Side-chain changes in an antibody Fv modelled against a phage protein

The target is a phage protein from Eubacteriales, or possibly one domain of it.

Target sequence: MIETVILEYLNQNLDVPVYMERPEKDIGEFVVLEKLGAGRTDHITKATFALQSFGNTLFRAAEINEEVKAAMDDLILLTEISRSQLNSDYNYTDTEKKRYRYQAVYDVTHY

Starting Fv, numbered sequentially along each chain: VH: QVQLQQSGPELEKPGASVKISCKASGYIFTRFDINWVKQSHGKSLEWIGLIKPESGSTSYNQKFRGKATLTVDKSSSTAYMDLLSLTSEDSAVYFCARQSKLDNSFSYWGSGTPVTVSS VL: DIELTQSPAIMSASPGEKVTMTCSASSSVNSVHWYQQKSGTSPKRWIYDTKYLYSGVPGRFSGSGSGNSYSLTISSVEAEDDATYYCQQFDSLPATFGSGTKVEIK

Here is the predicted structure of the unmutated complex.
Amino acid sequence: MIETVILEYLNQNLDVPVYMERPEKDIGEFVVLEKLGAGRTDHITKATFALQSFGNTLFRAAEINEEVKAAMDDLILLTEISRSQLNSDYNYTDTEKKRYRYQAVYDVTHY
Amino acid sequence: QVQLQQSGPELEKPGASVKISCKASGYIFTRFDINWVKQSHGKSLEWIGLIKPESGSTSYNQKFRGKATLTVDKSSSTAYMDLLSLTSEDSAVYFCARQSKLDNSFSYWGSGTPVTVSS
Amino acid sequence: DIELTQSPAIMSASPGEKVTMTCSASSSVNSVHWYQQKSGTSPKRWIYDTKYLYSGVPGRFSGSGSGNSYSLTISSVEAEDDATYYCQQFDSLPATFGSGTKVEIK
């Protein structure tokens, strides 16, 4: 699965842990990788991913988001990936659980 | 699995030189600065300097200018430290470490390279 | 150069005791980092930016401080906490480390 390839890459190239679901202990700084959807034409798949950066402050969440975007921009160094493009990013603070969060949405094309 | 694999123990005579290697694996080598740290007698830690692998740019602790030289080989994802004109004061364990881009802490440390300078 | 002075140099504690060690900077810094080192091993990042625990660090550890004065506290020590703890600043070059606090668990 391409999401596990991306997960491993991010864990190796970021200084915070990356998960595919929000951890049970929702404290500290981390990233959640979520596949939002995918479509395939011939042997080429286009997938959309959300990268949610959780910080202990809003500024830290924004800093983590910048590092996530830099790492995702370099995803094309992986042979499985032909395109990785930022769709959008924004402050996505979880006001219900009072957790600072930024979200980056990436469009990824892969084989 | 991010790893910083350092070269093995060195035993040298005063006046000699030694080259310590730090091979990075499991991440994009050019994305993170590599720092070098001296640990004397299993106690005090001293920052020697850093190298930015992409550019080869270095920053040294003034105490180690002329003693240590930092280089990288991007094609092998390896950082190097040369220690010149060894004395007994250079006997220590030397670590390489990957610097966090978020807070400048050292997130991954090499295995350490013991250097012993005999009299 | 910013000198970091750690105190005490060595301390003993029994399991379940609370311990606190300090790191004093010769000039004000924005934050310090803490590393744990066990005998014969490499240091590990333990606490970053004064108070945030690295992933996998037990919750009994905490950090605090500002300006010139910083501390690391273990609320209830366990045998595995037997190690040397180093503070570090990297606000100003050269980066500097404290001399370490060795915690011995009896």

All structures and binding changes described here are computational predictions, not experimental observations.

The first variant, VL D49W, is classed as affinity-reducing in the prediction. In the starting design, VL Asp49 in CDR-L2 only grazes Arg60, on a target helix. Tryptophan removes a negative charge and adds a bulky ring system, but the variant cannot be placed on the target with confidence, so the cause is unclear. The starting design remains the current lead.

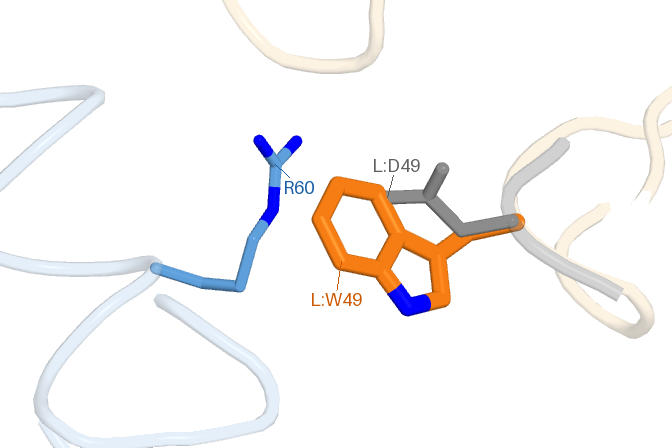
VL D49W beside target Arg60, with the old side chain gray, the new one orange and target residues blue. Dashes in these pictures mark polar contacts in a single prediction; a bond that most other predictions lack is treated as absent in the text.

If the binder undergoes VH F32T, its complex with the target is predicted to form less readily. VH Phe32 in CDR-H1 rests against target Asn13, whereas threonine makes no consistent contact. The backbone hydrogen bond from VH Lys101 to target Asp15 also disappears, suggesting that the ring both covers Asn13 and supports the neighbouring CDR-H3. Phenylalanine is retained.

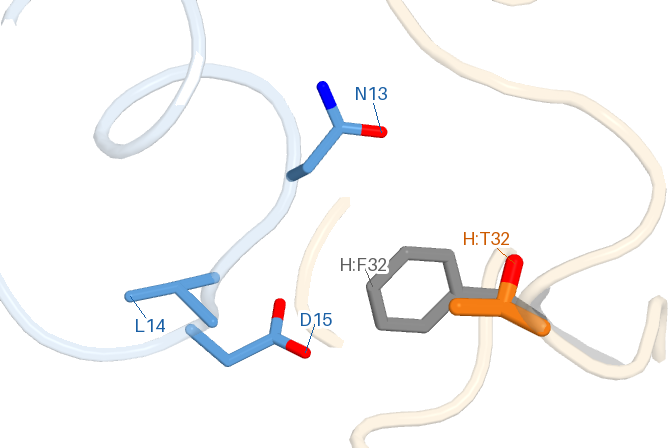
VH F32T with target Asn13, Leu14 and Asp15.

The predicted binding outcome for VH G26Y, relative to the current lead, is a gain. This CDR-H1 position only brushes target Gln12, whether it holds glycine or tyrosine, so the contacts do not explain the improvement. Replacing a flexible glycine might steady the loop. The variant becomes the current lead.

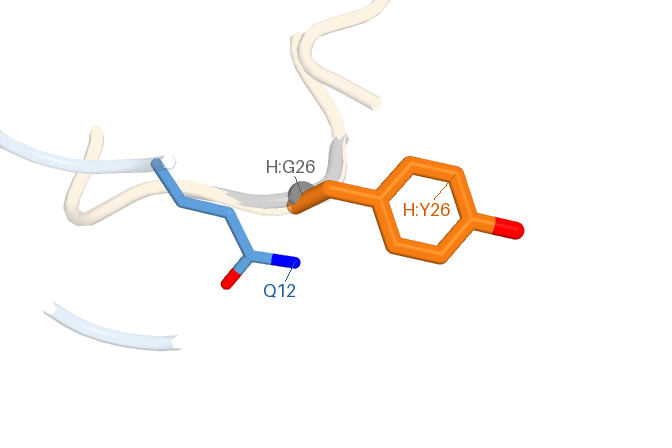
VH G26Y near target Gln12.

With VH Y26R, VH L102V and VL Y52F together, predicted engagement with the target fades sharply. VH Arg26 is as peripheral to target Gln12 as the tyrosine was. In CDR-H3, VH Leu102 packs against target Asp15, Glu63, Ile64 and Glu67; the shorter valine keeps only Ile64 and the backbone hydrogen bond to Arg60. VH Asp103 also loses its salt bridge to that arginine. VL Phe52 preserves the tyrosine's contact with target Asn56 and adds one with Gly28. Lost packing against the target helix is a plausible cause, although no change is tested alone. All three are discarded.

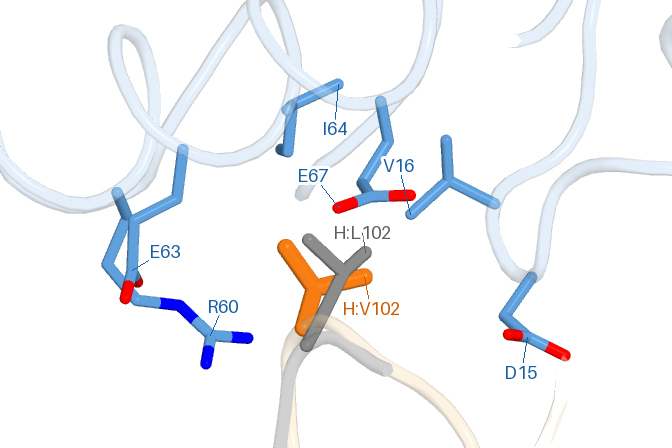
VH L102V with target Asp15, Arg60, Glu63, Ile64 and Glu67.

The VL Y52L variant is classed as roughly affinity-neutral in the prediction. VL Tyr52 in CDR-L2 lies against target Asn56, while leucine leans on Glu29, another loop residue of the target. Elsewhere, VL Arg45 gains a hydrogen bond to the backbone of target Asp15, and VH Leu102 stops packing against that aspartate. The aromatic ring at this position appears dispensable, but with no clear gain the current lead stands.

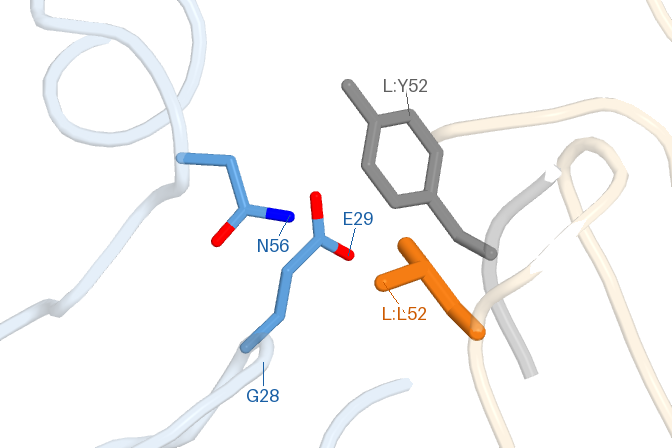
VL Y52L with target Gly28, Glu29 and Asn56.

If the binder carries VL Y48M, the complex is expected to form less readily. VL Tyr48 is a framework residue, yet it hydrogen-bonds to target Glu29. Methionine has no hydroxyl to offer the carboxylate and makes no stable contact with the target. The missing bond probably accounts for the decline, and tyrosine stays.

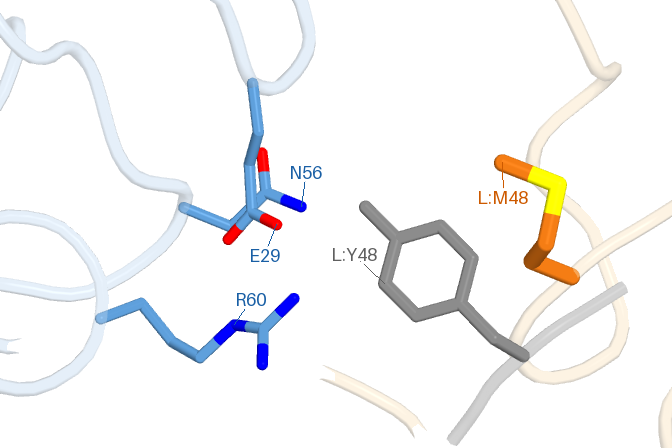
VL Y48M with target Glu29, Asn56 and Arg60.

For VH S100N, the predicted outcome against the current lead is a loss. VH Ser100 in CDR-H3 both packs against and hydrogen-bonds to Asp15, in a target loop. Asparagine still touches the aspartate but forms no hydrogen bond, and VH Leu102 loses its contact with the same residue. Although an amide can donate hydrogen bonds, the small hydroxyl seems better suited to the spacing here. Serine is kept.

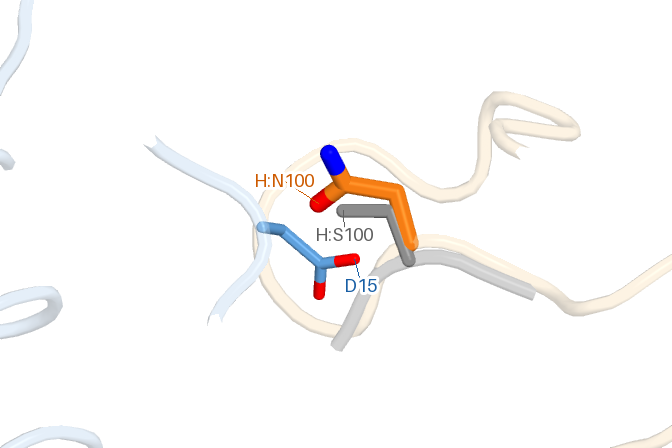
VH S100N beside target Asp15.

The VH K101R variant's engagement with the target is predicted to intensify. Lysine and arginine at this CDR-H3 position make the same contacts: packing and a salt bridge with Glu67 on the target helix, and a backbone hydrogen bond to target Asp15. VH Arg31 additionally gains a hydrogen bond to the backbone of target Asn13. The broad guanidinium group may pair better with the glutamate while preserving the positive charge. This variant is the new current lead.

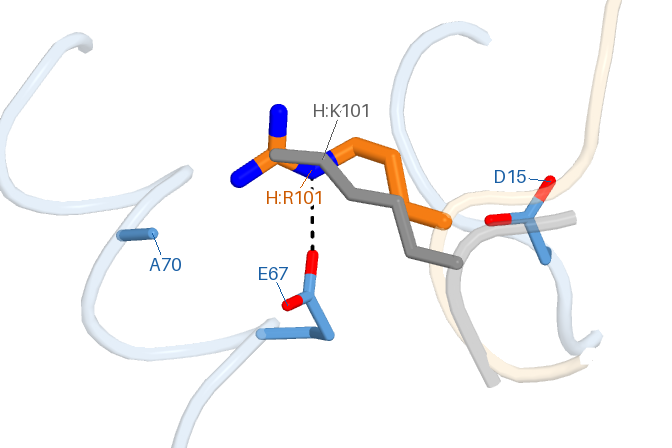
VH K101R with target Asp15, Glu67 and Ala70.

The variant combining VH N104G, VL D49Y and VL S55W is classed as affinity-enhancing in the prediction. VH position 104 in CDR-H3 has no lasting target contact before or after. VL Asp49, which in the current lead forms a salt bridge with target Arg60, gives way to a tyrosine that packs against the arginine. In CDR-L2, VL Trp55 takes over serine's contact with target Pro17, and aromatic rings generally sit well on proline. VH Ser107 regains a hydrogen bond to target Asp15, while the bond from VH Arg31 to target Asn13 and the packing of VH Leu102 on target Glu63 are lost. Added aromatic surface may help, but credit cannot be assigned, and the earlier tryptophan at VL 49 shows that not every ring suits that position. All three changes are carried forward.

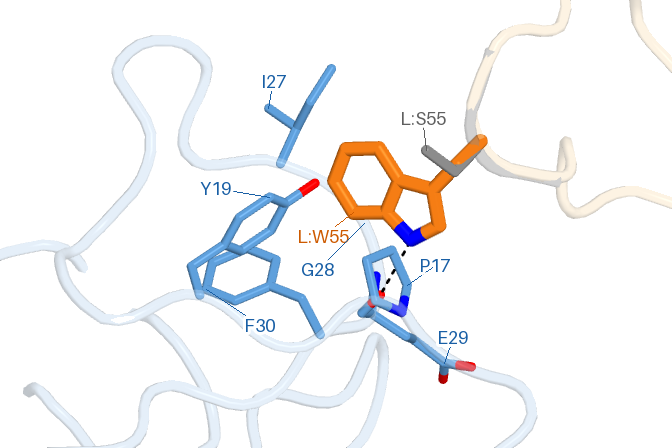
VL S55W with target Pro17, Tyr19 and Glu29.

If the binder undergoes VH F32M, VH R98L and VL Y52G, the complex is predicted to form far less readily. No reliable pose emerges, so only the original contacts can be described. VH Phe32 covers target Asn13, and VL Tyr52 touches target Asn56. VH Arg98 in CDR-H3 forms a salt bridge with target Asp15 and a hydrogen bond to the backbone of target Gln12, neither of which a leucine side chain can supply. That is a likely contributor, though the changes are not separated. The current lead is unchanged.

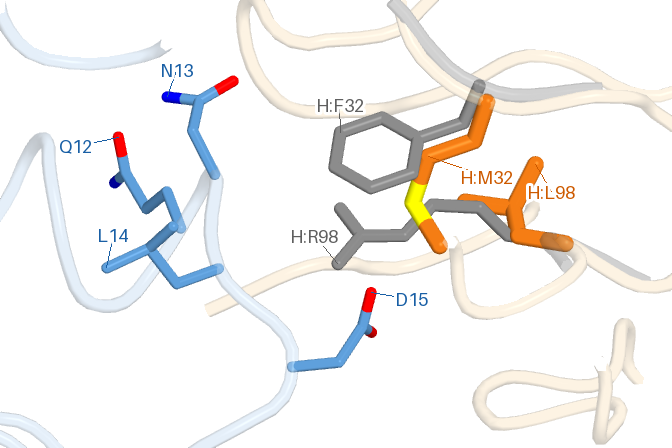
VH F32M and VH R98L, laid onto the earlier design's pose, with target Gln12, Asn13, Leu14 and Asp15.

The computed binding outcome for VH D103N, compared with the current lead, is a gain. By this stage VH Asp103 in CDR-H3 no longer holds its early salt bridge to target Arg60, and asparagine makes no steady contact either. VH Arg31 gains a salt bridge to target Glu67, while VH Arg101 loses its backbone hydrogen bond to target Asp15. The effect seems indirect, perhaps reflecting removal of an unpaired negative charge from a loop facing a largely acidic surface. The variant becomes the current lead.

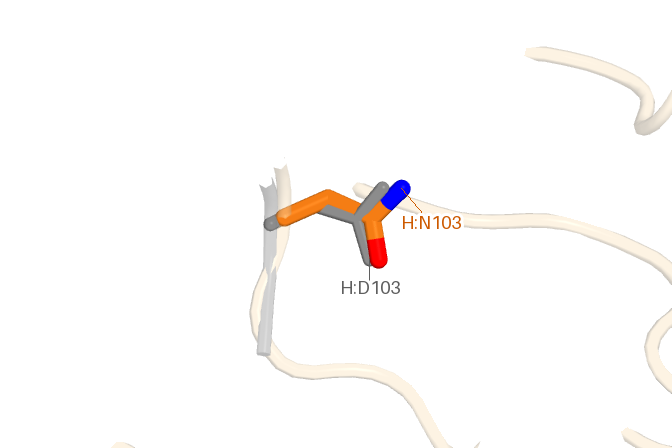
VH D103N, with no target residue close enough to be drawn.

The VL Y48H variant's predicted engagement with the target fades markedly. In place of tyrosine's hydrogen bond to target Glu29, histidine only skims Glu29 and Arg60. The salt bridge from VH Arg31 to target Glu67 is lost, as are VH Leu102's packing on target Val16 and its backbone bond to target Arg60. Together with the methionine result, this suggests that the site needs tyrosine's reach and hydroxyl, which may also help seat the VH loops. Tyrosine is again retained.

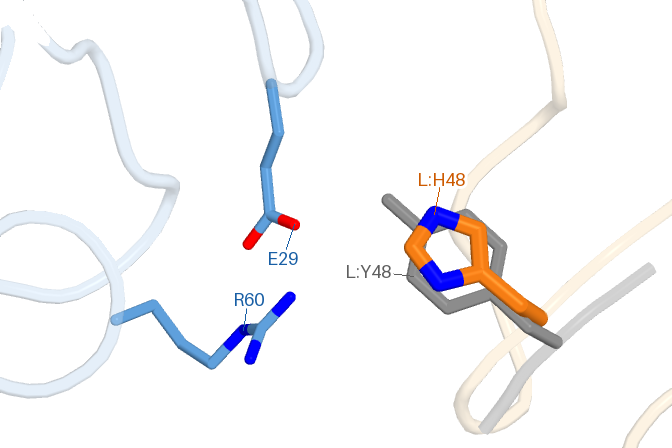
VL Y48H with target Glu29 and Arg60.

The combination of VH R98K, VL Y48R and VL Y52N is classed as strongly affinity-reducing in the prediction. Its position on the target is too uncertain for new contacts to be read. Lysine keeps the charge of VH Arg98 but may be unable to span target Gln12 and Asp15. Arginine could in principle pair with target Glu29, yet it displaces VL Tyr48, whose other replacements both fared worse. Asparagine removes the VL ring beside target Asn56. The individual effects are unresolved, and none of the changes is kept.

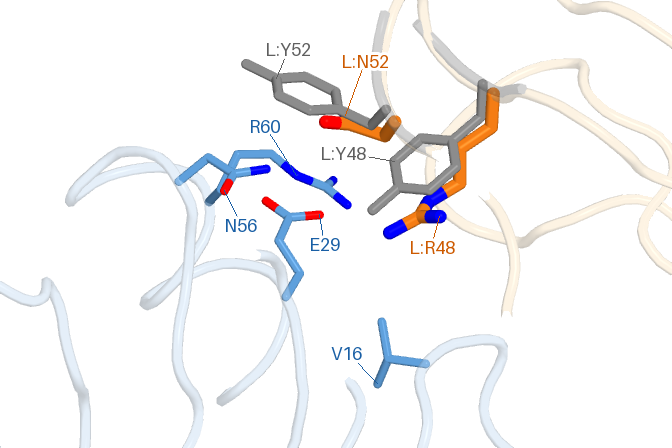
VL Y48R and VL Y52N, laid onto the earlier design's pose, with target Val16, Glu29, Asn56 and Arg60.

If the binder takes VL Y52I, the complex is expected to form about as readily. Isoleucine trades tyrosine's packing on target Asn56 for glancing contacts with Glu29 and Asn56. As with leucine, the result implies that the original contact contributes little. The current lead keeps its tyrosine.

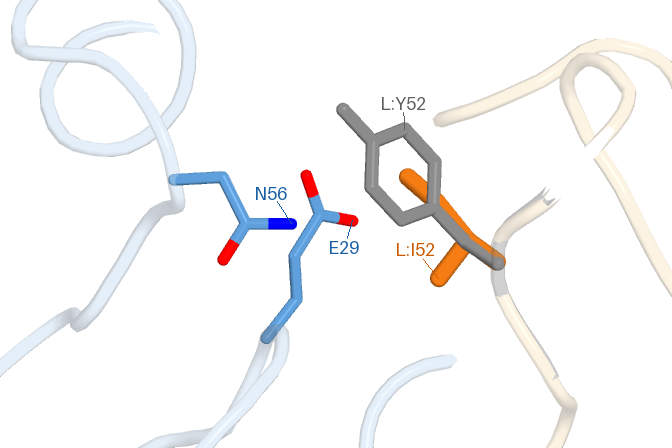
VL Y52I with target Glu29 and Asn56.

For VL Y52T, the predicted comparison with the current lead is essentially a wash. Threonine scarcely reaches target Asn56, where tyrosine packed, and VH Arg31 loses its salt bridge to target Glu67 without evident cost. VL position 52 thus seems to tolerate a small polar side chain as well as aliphatic ones. The change is not adopted.

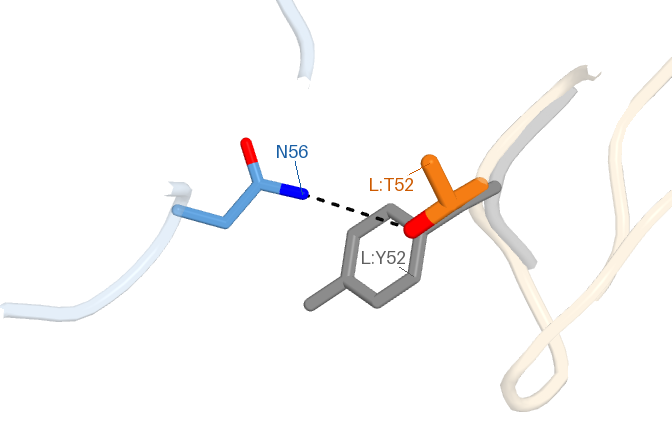
VL Y52T near target Asn56.

The VH R31T variant's engagement with the target is predicted to fade steeply. From CDR-H1, VH Arg31 lies across target Ala71 and forms salt bridges with Glu67 and Asp74 on the same helix. The short, uncharged threonine makes only marginal contact with Asp74, and a new hydrogen bond from VH Arg101 to the backbone of target Asn13 does not compensate. Since the preceding variant tolerates losing the Glu67 bridge, the Asp74 bridge and Ala71 packing probably matter more. Arginine stays.

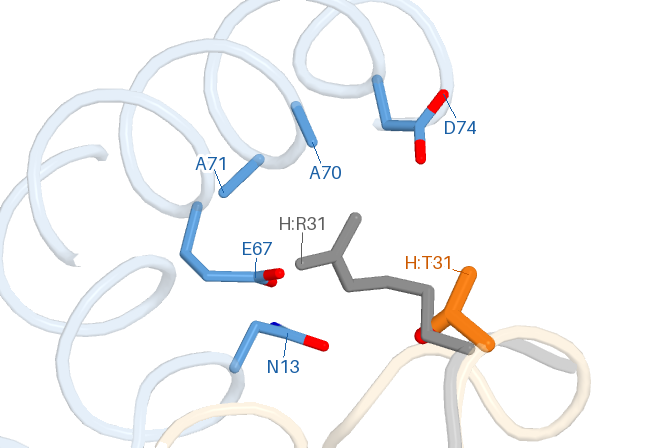
VH R31T with target Glu67, Ala71 and Asp74.

The best design overall carries VH G26Y, K101R, D103N and N104G with VL D49Y and S55W. It is predicted to bind far better than the starting design, and its interface is modelled with confidence.

Final Fv: VH: QVQLQQSGPELEKPGASVKISCKASYYIFTRFDINWVKQSHGKSLEWIGLIKPESGSTSYNQKFRGKATLTVDKSSSTAYMDLLSLTSEDSAVYFCARQSRLNGSFSYWGSGTPVTVSS VL: DIELTQSPAIMSASPGEKVTMTCSASSSVNSVHWYQQKSGTSPKRWIYYTKYLYWGVPGRFSGSGSGNSYSLTISSVEAEDDATYYCQQFDSLPATFGSGTKVEIK

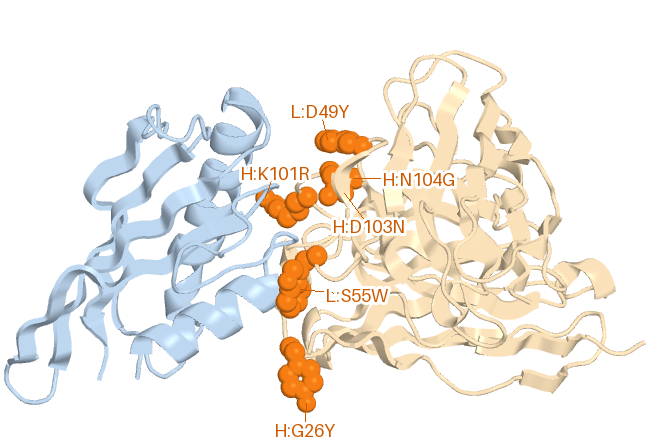
The final complex, with the target pale blue, the binder pale orange and side chains that differ from the start as orange spheres.

The predictions favor long, positive side chains against the target's acidic residues: VH Arg31 for Asp74 and Glu67, VH Arg101 for Glu67, and VH Arg98 for Asp15, although this last arginine was changed only in combinations. They also favor well-placed hydroxyls, with VH Ser100 and Ser107 bonding to target Asp15 and framework VL Tyr48 to target Glu29. Packing comes from VH Phe32 on target Asn13, VH Ile28 on target Tyr9 and Leu77, and VH Leu102 on target Val16, Ile64 and Glu67.

Around this core, the models prefer tyrosine to glycine at VH 26 and asparagine to aspartate at VH 103. VL Tyr49 on target Arg60 and VL Trp55 on target Pro17 are supported only as a set with VH Gly104, while VL 52 accepts several side chains without benefit. The predictions argue against threonine at VH 31 or 32, asparagine at VH 100, tryptophan at VL 49, replacing VL Tyr48 and, less certainly, altering VH Arg98 or shortening VH Leu102.